User: The target is a bacterial capsid cement protein: MITAPPQLQANGNIYPSRFVMVDPSDNAKCIQATANAKVIGVSQVGTNYPPITDSSITVAGYAAIDGQNVELHTLGQVCHVEAGDVFAAGDYLKSDGDGKAIKIATTGTTLQRYGAQALEAATAAGQKIRCYIMPGSERPAIA
The starting design is an 83-residue minibinder: SSDDEQDVQAMKVFMQLFFRMIQDGGMEVDQLMQMADMLWQMFQQMMQEMPELPQETLEELRRMFEEMRRAVEERRREREENS

A model of the two together, with the target as the first chain:
Amino acid sequence: MITAPPQLQANGNIYPSRFVMVDPSDNAKCIQATANAKVIGVSQVGTNYPPITDSSITVAGYAAIDGQNVELHTLGQVCHVEAGDVFAAGDYLKSDGDGKAIKIATTGTTLQRYGAQALEAATAAGQKIRCYIMPGSERPAIA
Amino acid sequence: SSDDEQDVQAMKVFMQLFFRMIQDGGMEVDQLMQMADMLWQMFQQMMQEMPELPQETLEELRRMFEEMRRAVEERRREREENS
Repeated sequence: MITAPPQLQANGNIYPSRFVMVDPSDNAKCIQATANAKVIGVSQVGTNYPPITDSSITVAGYAAIDGQNVELHTLGQVCHVEAGDVFAAGDYLKSDGDGKAIKIATTGTTLQRYGAQALEAATAAGQKIRCYIMPGSERPAIA
Repeated sequence: SSDDEQDVQAMKVFMQLFFRMIQDGGMEVDQLMQMADMLWQMFQQMMQEMPELPQETLEELRRMFEEMRRAVEERRREREENS
């Protein structure tokens, strides 16, 4: 019998539309993903309001603050993710250092851990774009 | 290695989150079946890339996957009974 679904608490703050990973220091928690991390999903926008600790309307809207349960878009879902760089529709997307989506490398020796496929292009960092969450990995071609 | 442990933990979280989605009933059965196939492929890839995983870990993951597959099949059966 499958155990109850996990209650994933944020360790630190998580912005909306960012890749999220399991906290390496505590598998009952999660954090905004780091560069090339094995991600478990994309953070949802919280309520229609900024978090109650937010004194700024536009700057401090979090999906979760430290200790809150995190709601994620996960495998097989379509959602918005914040772009960390430009990319084309169809590109496979990994986390940058801030949990934003960037295209996986096509050369080099590092295993690329993507979390989603772009459903539309990003023309600048900061854009929120539709993606299909399909985690996986790919080794780049030998350069 | 710590990367191996992170991959195993992520797989467990994926399976647990998917089980929640099955229980919540918000997705079409065909979508659930597609996601179950994706998880199976991810698990197969993980086993190929990490052949040194402890047998206990592999058995735990297999049990979780089989319970998820049964839950998806139960949803499919319920849909057929109600259509």
Where do they meet?

Expert: Binder helix 1 runs across target Val22, Lys38 and Ile40 and reaches the target's N-terminal loop. Helix 2 covers target Leu75, Met134 and Pro135, and helix 3 meets target Ile2. All structures and outcomes here are computed predictions, untested by experiment.

User: What does binder Met38→Phe + Glu67→Tyr do?

Expert: Predicted affinity is far lower. In helix 2, Met38 lies against target Leu75, Tyr132 and Met134, while Glu67 in helix 3 hydrogen-bonds to target Ile2's backbone. The mutant cannot be placed reliably, so its contacts offer no explanation.

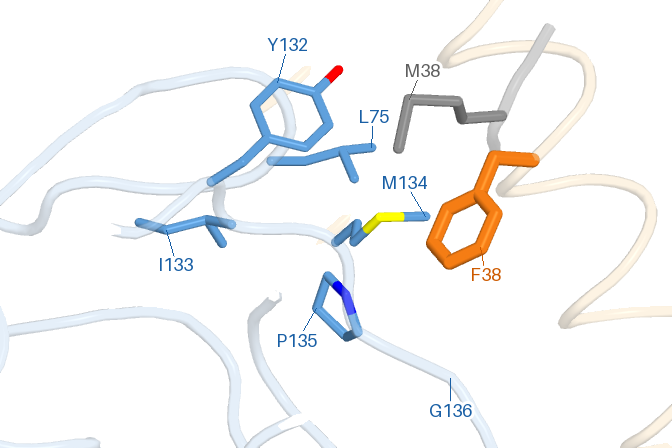
Met38→Phe near target Leu75 and Met134, with the old side chain gray, the new one orange and target residues blue. These views use one predicted model apiece and draw its polar contacts as dashes; the text follows the consensus of the predictions, so the two can differ.

User: And Val13→Ile + Met38→Tyr?

Expert: This ranks far better and becomes the best design so far. In helix 1, the longer Ile13 keeps target Ile40 and trades Val22 for Pro6 and Leu8. Tyr38 hydrogen-bonds to target Pro135's backbone. Fuller nonpolar packing and a polar anchor may both contribute.

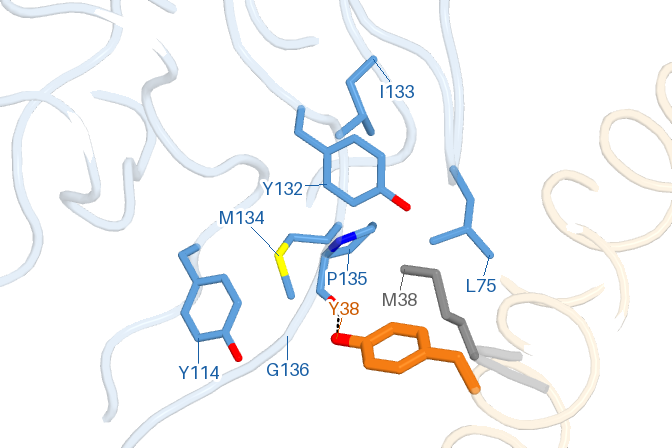
Met38→Tyr beside target Leu75 and Pro135.

User: What about Ser1→Val + Phe19→Ser?

Expert: It is expected to hurt greatly. The terminal Val1 gains contact with target Pro24 and Ser25, but Ser19 in helix 1 gives up the ring's packing against target Ile2 and Thr3, probably the greater cost.

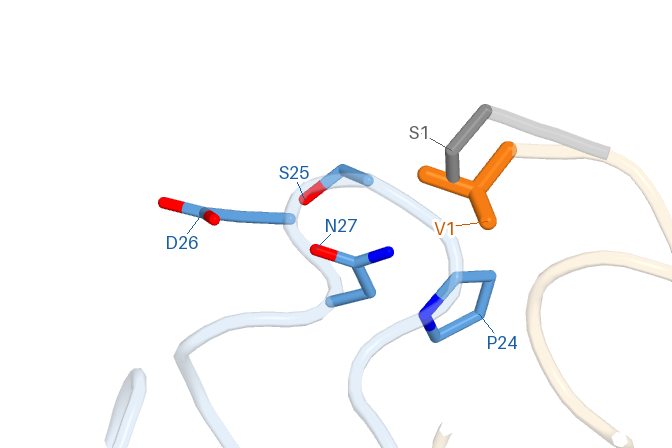
Ser1→Val near target Pro24 and Ser25.

User: How does Asp3→Glu + Met35→Ala fare?

Expert: Predicted affinity is higher, and both substitutions carry forward. Neither acid at position 3 holds a steady contact, and Ala35 largely withdraws from target Leu75 and Gly76. Elsewhere, binder Arg20 gains a salt bridge to target Glu71, so less bulk may let the helices settle differently.

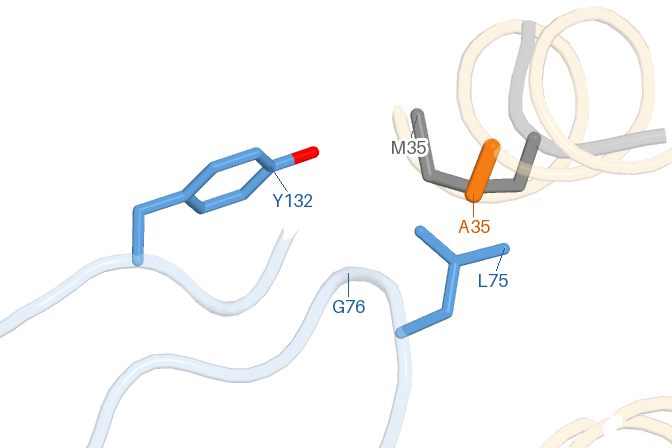
Met35→Ala beside target Leu75 and Gly76.

User: And Gln9→His + Ala10→Asn + Tyr38→Asn + Leu39→Val?

Expert: The mutant ranks far worse. Asn38 hydrogen-bonds to target Tyr132 but abandons the ring's contacts with target Leu75, Met134 and Pro135, a plausible cause. His9 switches hydrogen-bond partners, while positions 10 and 39 change little.

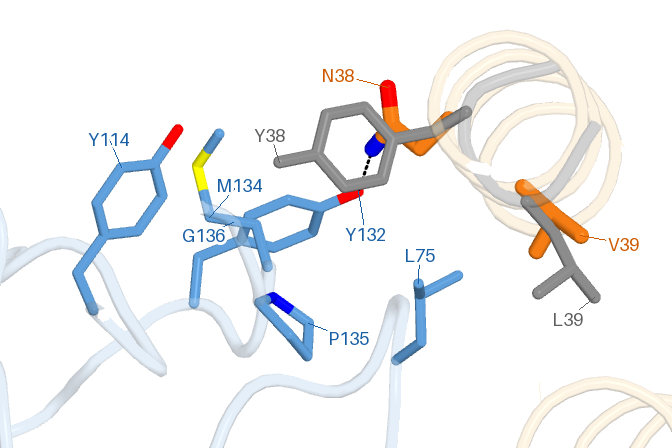
Tyr38→Asn + Leu39→Val near target Leu75, Tyr132 and Pro135.

User: What happens with Gln9→Ala + Met21→Tyr?

Expert: The pair is predicted to diminish binding sharply. Tyr21 adds hydrogen bonds to target Leu72 and Gln77, but Ala9 cannot keep the one to target Gln7, and binder Gln16 loses its bond to target Met1. The losses may outweigh the gains.

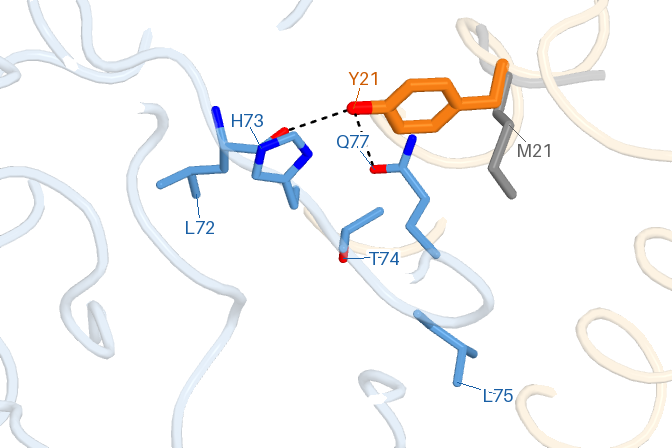
Met21→Tyr beside target Leu72, Thr74 and Gln77.

User: Consider Phe14→Leu + Phe18→Tyr + Ala35→Leu + Tyr38→Ile.

Expert: That is computed to be highly unfavorable. Leu14 retains target Ile40 and Pro135, Tyr18 has no stable partner, and Leu35 restores bulk against target Leu75. Ile38 only grazes the patch that tyrosine covers, which may matter most.

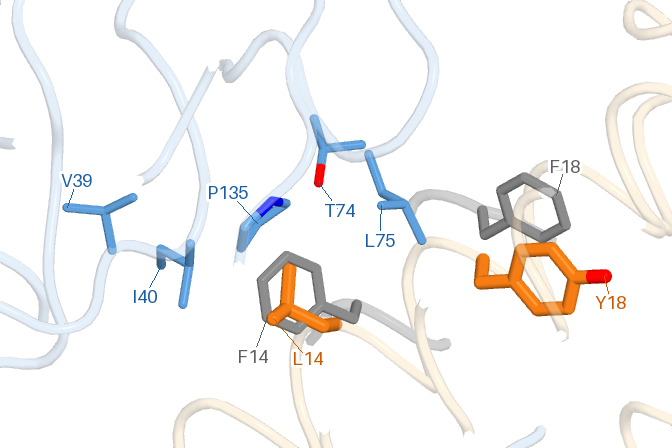
Phe14→Leu + Phe18→Tyr near target Ile40, Thr74 and Leu75.

User: And Gln6→Tyr + Ile13→Val + Tyr38→Met + Met68→Ala?

Expert: Predicted affinity is much lower. Val13 loses target Pro6, and Met38 loses the hydrogen bond to target Pro135. Reversing that earlier favorable pair is a likely cause, though Tyr6 also adds contacts and Ala68 drops a marginal one.

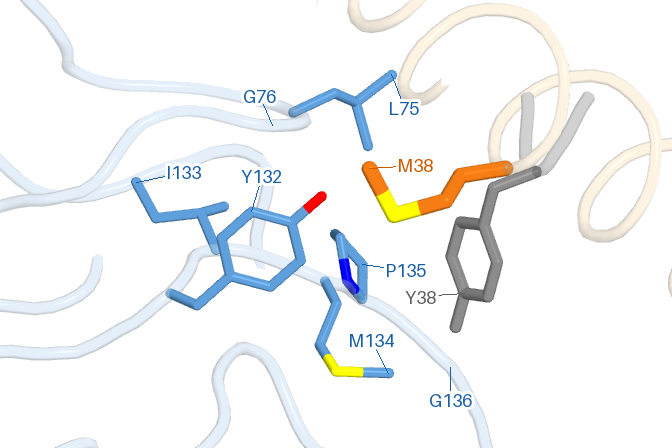
Tyr38→Met beside target Tyr132, Met134 and Pro135.

User: What about Gln6→Asn + Phe14→Ile + Arg20→Gln + Met42→Glu?

Expert: These are predicted to boost binding, giving the best design so far. Asn6 hydrogen-bonds to target Val22's backbone, and Ile14 adds target Leu75. In helix 2, Glu42 exchanges packing against target Pro135 for a salt bridge to target Lys38 and hydrogen bonds to target Ser137. Together these seem to outweigh Arg20's lost salt bridge. Binder Tyr38 now rests on target Tyr132 and Met134, without its backbone bond.

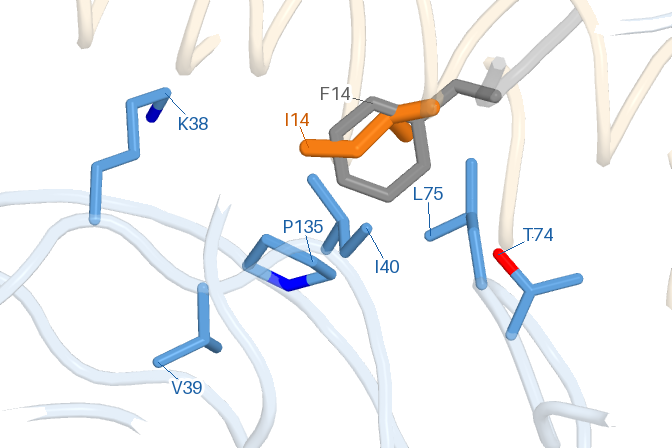
Phe14→Ile among target Ile40, Leu75 and Pro135.

User: How does Asn6→Asp + Ala35→Ser compare?

Expert: It ranks worse. Asp6 loses the bond to target Val22's backbone, perhaps because it lacks asparagine's hydrogen-bond donor. Ser35 still touches target Leu75, but brings a hydroxyl to a nonpolar neighbor.

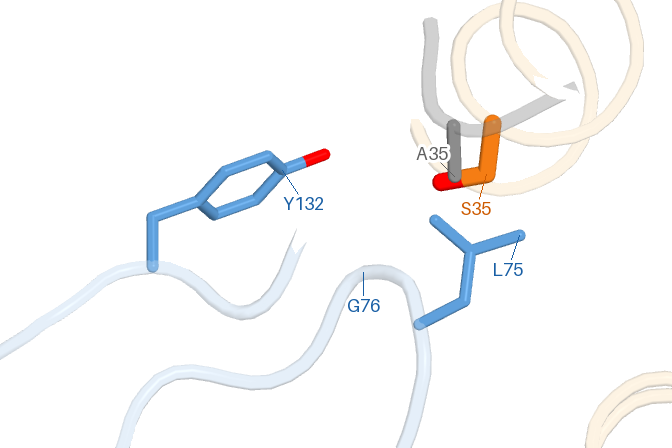
Ala35→Ser near target Leu75 and Gly76.

User: And Ala10→Leu + Phe19→Met + Tyr38→Phe + Glu49→Asp?

Expert: Predicted affinity is far lower. Met19 lets go of target Ile2 and Thr3. In helix 2, the shorter Asp49 loses target Leu111 and the salt bridge to target Arg139. Leu10 and Phe38 stay in contact, though neither can be cleared of blame.

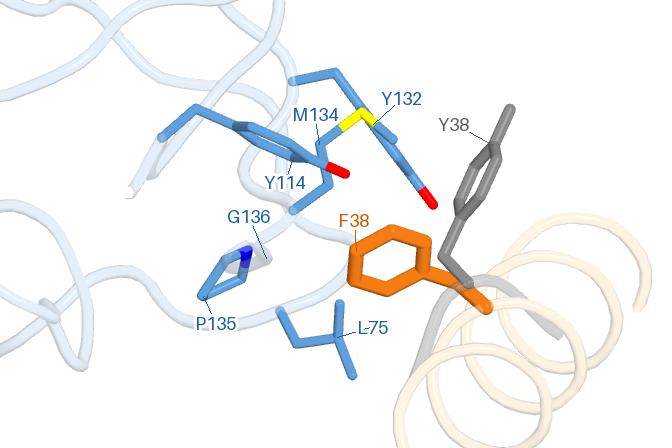
Tyr38→Phe beside target Leu75, Met134 and Pro135.

User: What does Glu3→Asp + Gln34→Tyr do?

Expert: It is expected to hurt. In the best design so far, Glu3 forms a salt bridge with target Arg113, and aspartate seems too short to keep it. Tyr34's closer packing against target Tyr132 apparently does not compensate.

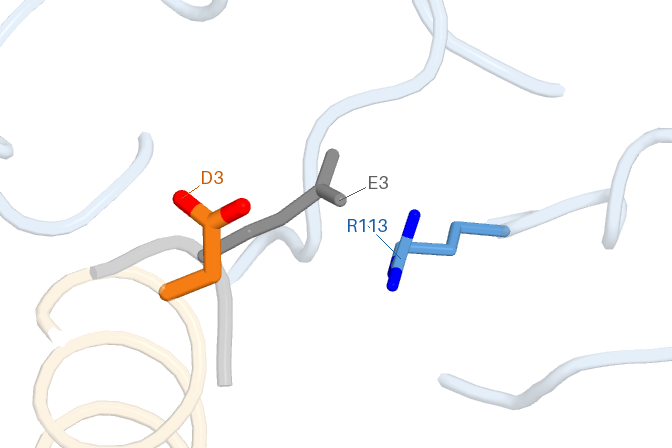
Glu3→Asp near target Arg113.

User: And Asn6→Gln + Gln9→Glu + Phe19→Tyr + Glu49→Asp?

Expert: The combination is computed to be unfavorable. Tyr19 preserves the ring's contacts, but Gln6 and Glu9 both lose target Val22, and Asp49 again misses target Arg139. Side-chain length probably matters at positions 6 and 49.

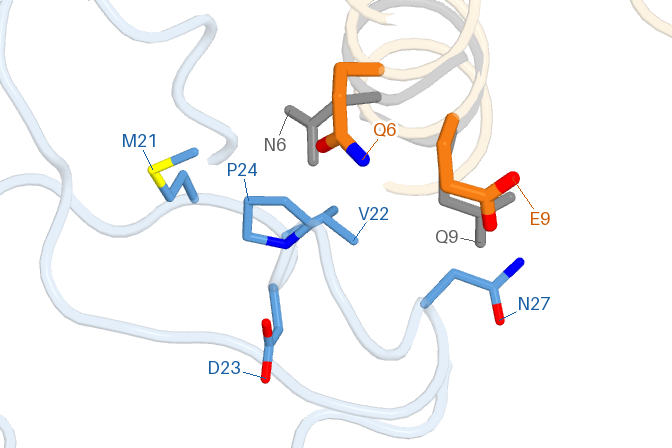
Asn6→Gln + Gln9→Glu near target Val22, Pro24 and Asn27.

User: What about Asp7→Glu + Ala10→Phe?

Expert: This mutant ranks far worse. Glu7 moves its salt bridge from target Arg113 to Lys38, and Phe10 spreads onto target Val39, Ile40 and Pro135. Binder Glu3 and Asn6 lose their anchors, suggesting that the added bulk displaces helix 1.

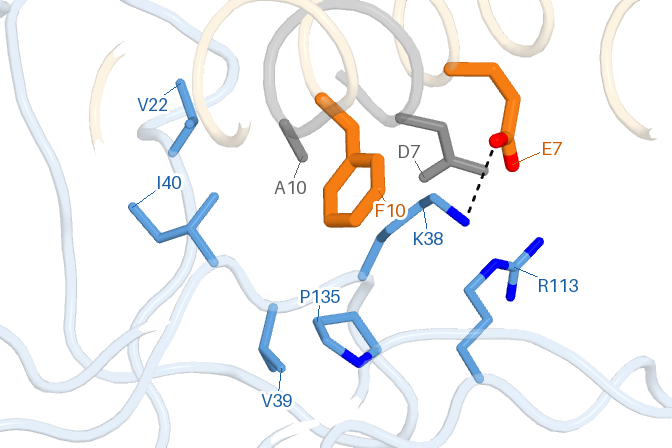
Asp7→Glu + Ala10→Phe near target Lys38, Ile40 and Arg113.

User: And Phe19→Leu + Gln45→Asp?

Expert: Predicted affinity is lower. Leu19 loses target Ile2 and Thr3, while Asp45 in helix 2 only brushes target Ser137, where glutamine packs. Either smaller side chain could be responsible.

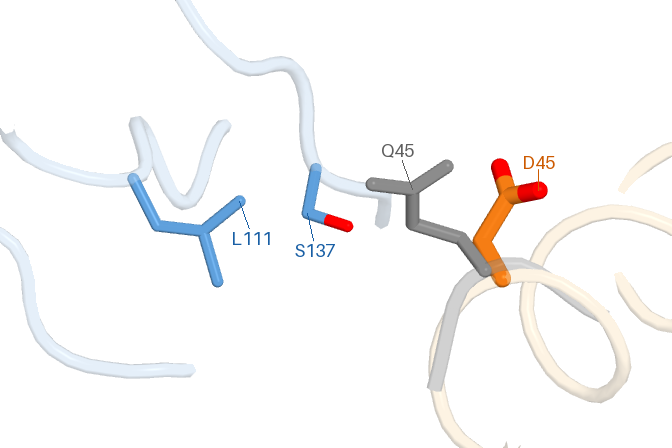
Gln45→Asp near target Leu111 and Ser137.

User: Consider Asn6→Trp + Gln9→Leu + Gln16→Phe + Glu49→Gln.

Expert: They are predicted to diminish binding greatly. Leu9 keeps its neighbors, but Trp6 and Phe16 offer only packing where the amides bond to the backbone of target Val22 and Met1. Neutral Gln49 loses target Arg139. Nonpolar contact seems a poor replacement for these polar links.

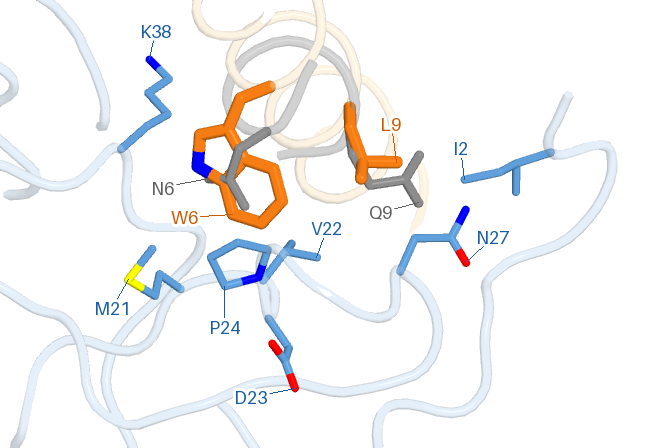
Asn6→Trp + Gln9→Leu beside target Val22, Pro24 and Asn27.

User: How about Asn6→Ile + Met27→Gln + Gln31→Arg + Glu49→Gln?

Expert: That is computed to be strongly unfavorable. Ile6 touches target Val22 without hydrogen bonding, and Gln49 forfeits the salt bridge, both plausible costs. Gln27, in a binder loop, loosens from target Gly76, while Arg31 stays peripheral.

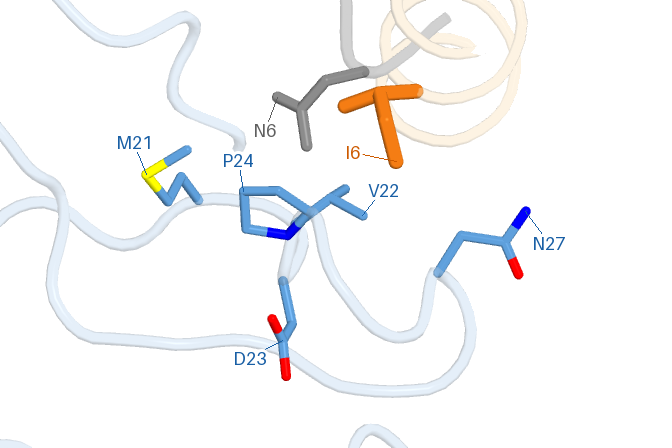
Asn6→Ile near target Val22 and Pro24.

User: And Met11→Phe + Phe19→Trp + Leu39→Met + Glu49→Gln?

Expert: It ranks worse. Phe11 finds no lasting partner, Trp19 keeps target Ile2 but not Thr3, and Met39 stays on target Leu75. Gln49 retains target Leu111 but loses Arg139, again suggesting that the charge matters.

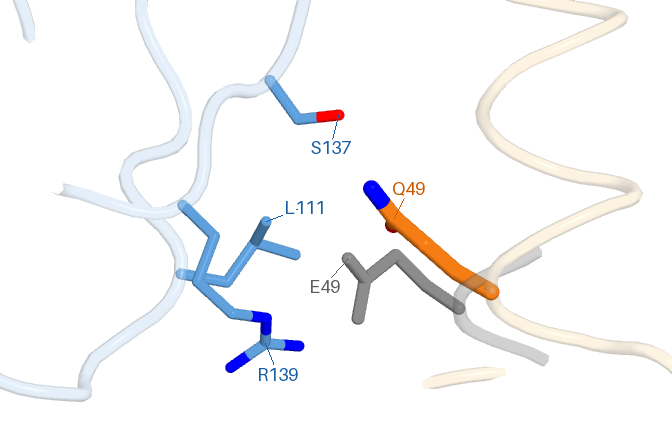
Glu49→Gln near target Leu111 and Arg139.

User: Which design is best overall?

Expert: The one carrying Asp3→Glu + Gln6→Asn + Val13→Ile + Phe14→Ile + Arg20→Gln + Met35→Ala + Met38→Tyr + Met42→Glu. It ranks far better than the start, with a confidently predicted interface.

Its sequence is: SSEDENDVQAMKIIMQLFFQMIQDGGMEVDQLMQAADYLWQEFQQMMQEMPELPQETLEELRRMFEEMRRAVEERRREREENS

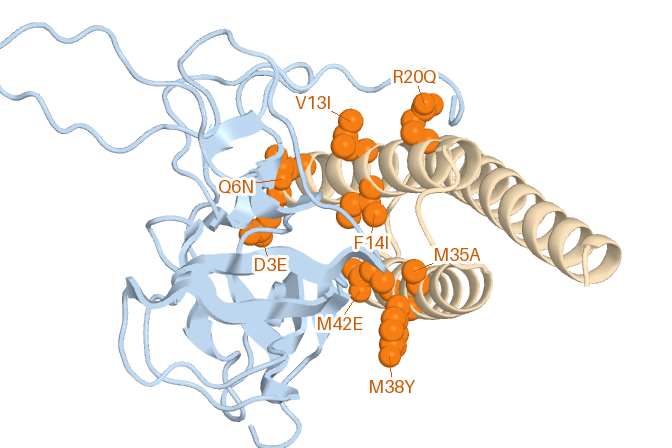
The final complex, with the target pale blue, the binder pale orange and side chains that differ from the start as orange spheres.

User: What does this target want from a binder?

Expert: The predictions favor a nonpolar center ringed by polar anchors, though substitutions come in groups, so individual roles are inferred. Binder Ile13 and Ile14 cover the patch around target Ile40, Tyr38 lies on target Tyr132 and Met134, and Phe19 sets a ring against target Ile2 and Thr3.

Around these, they favor amides at binder positions 6 and 16 that bond to the target backbone, and acids of suitable reach: Glu3 and Asp7 for target Arg113, Glu42 for target Lys38 and Ser137, and Glu49 for target Arg139. They disfavor bulk at binder positions 10 and 35, removing the rings at 19 and 38, replacing Asn6, and shortening or neutralizing Glu49.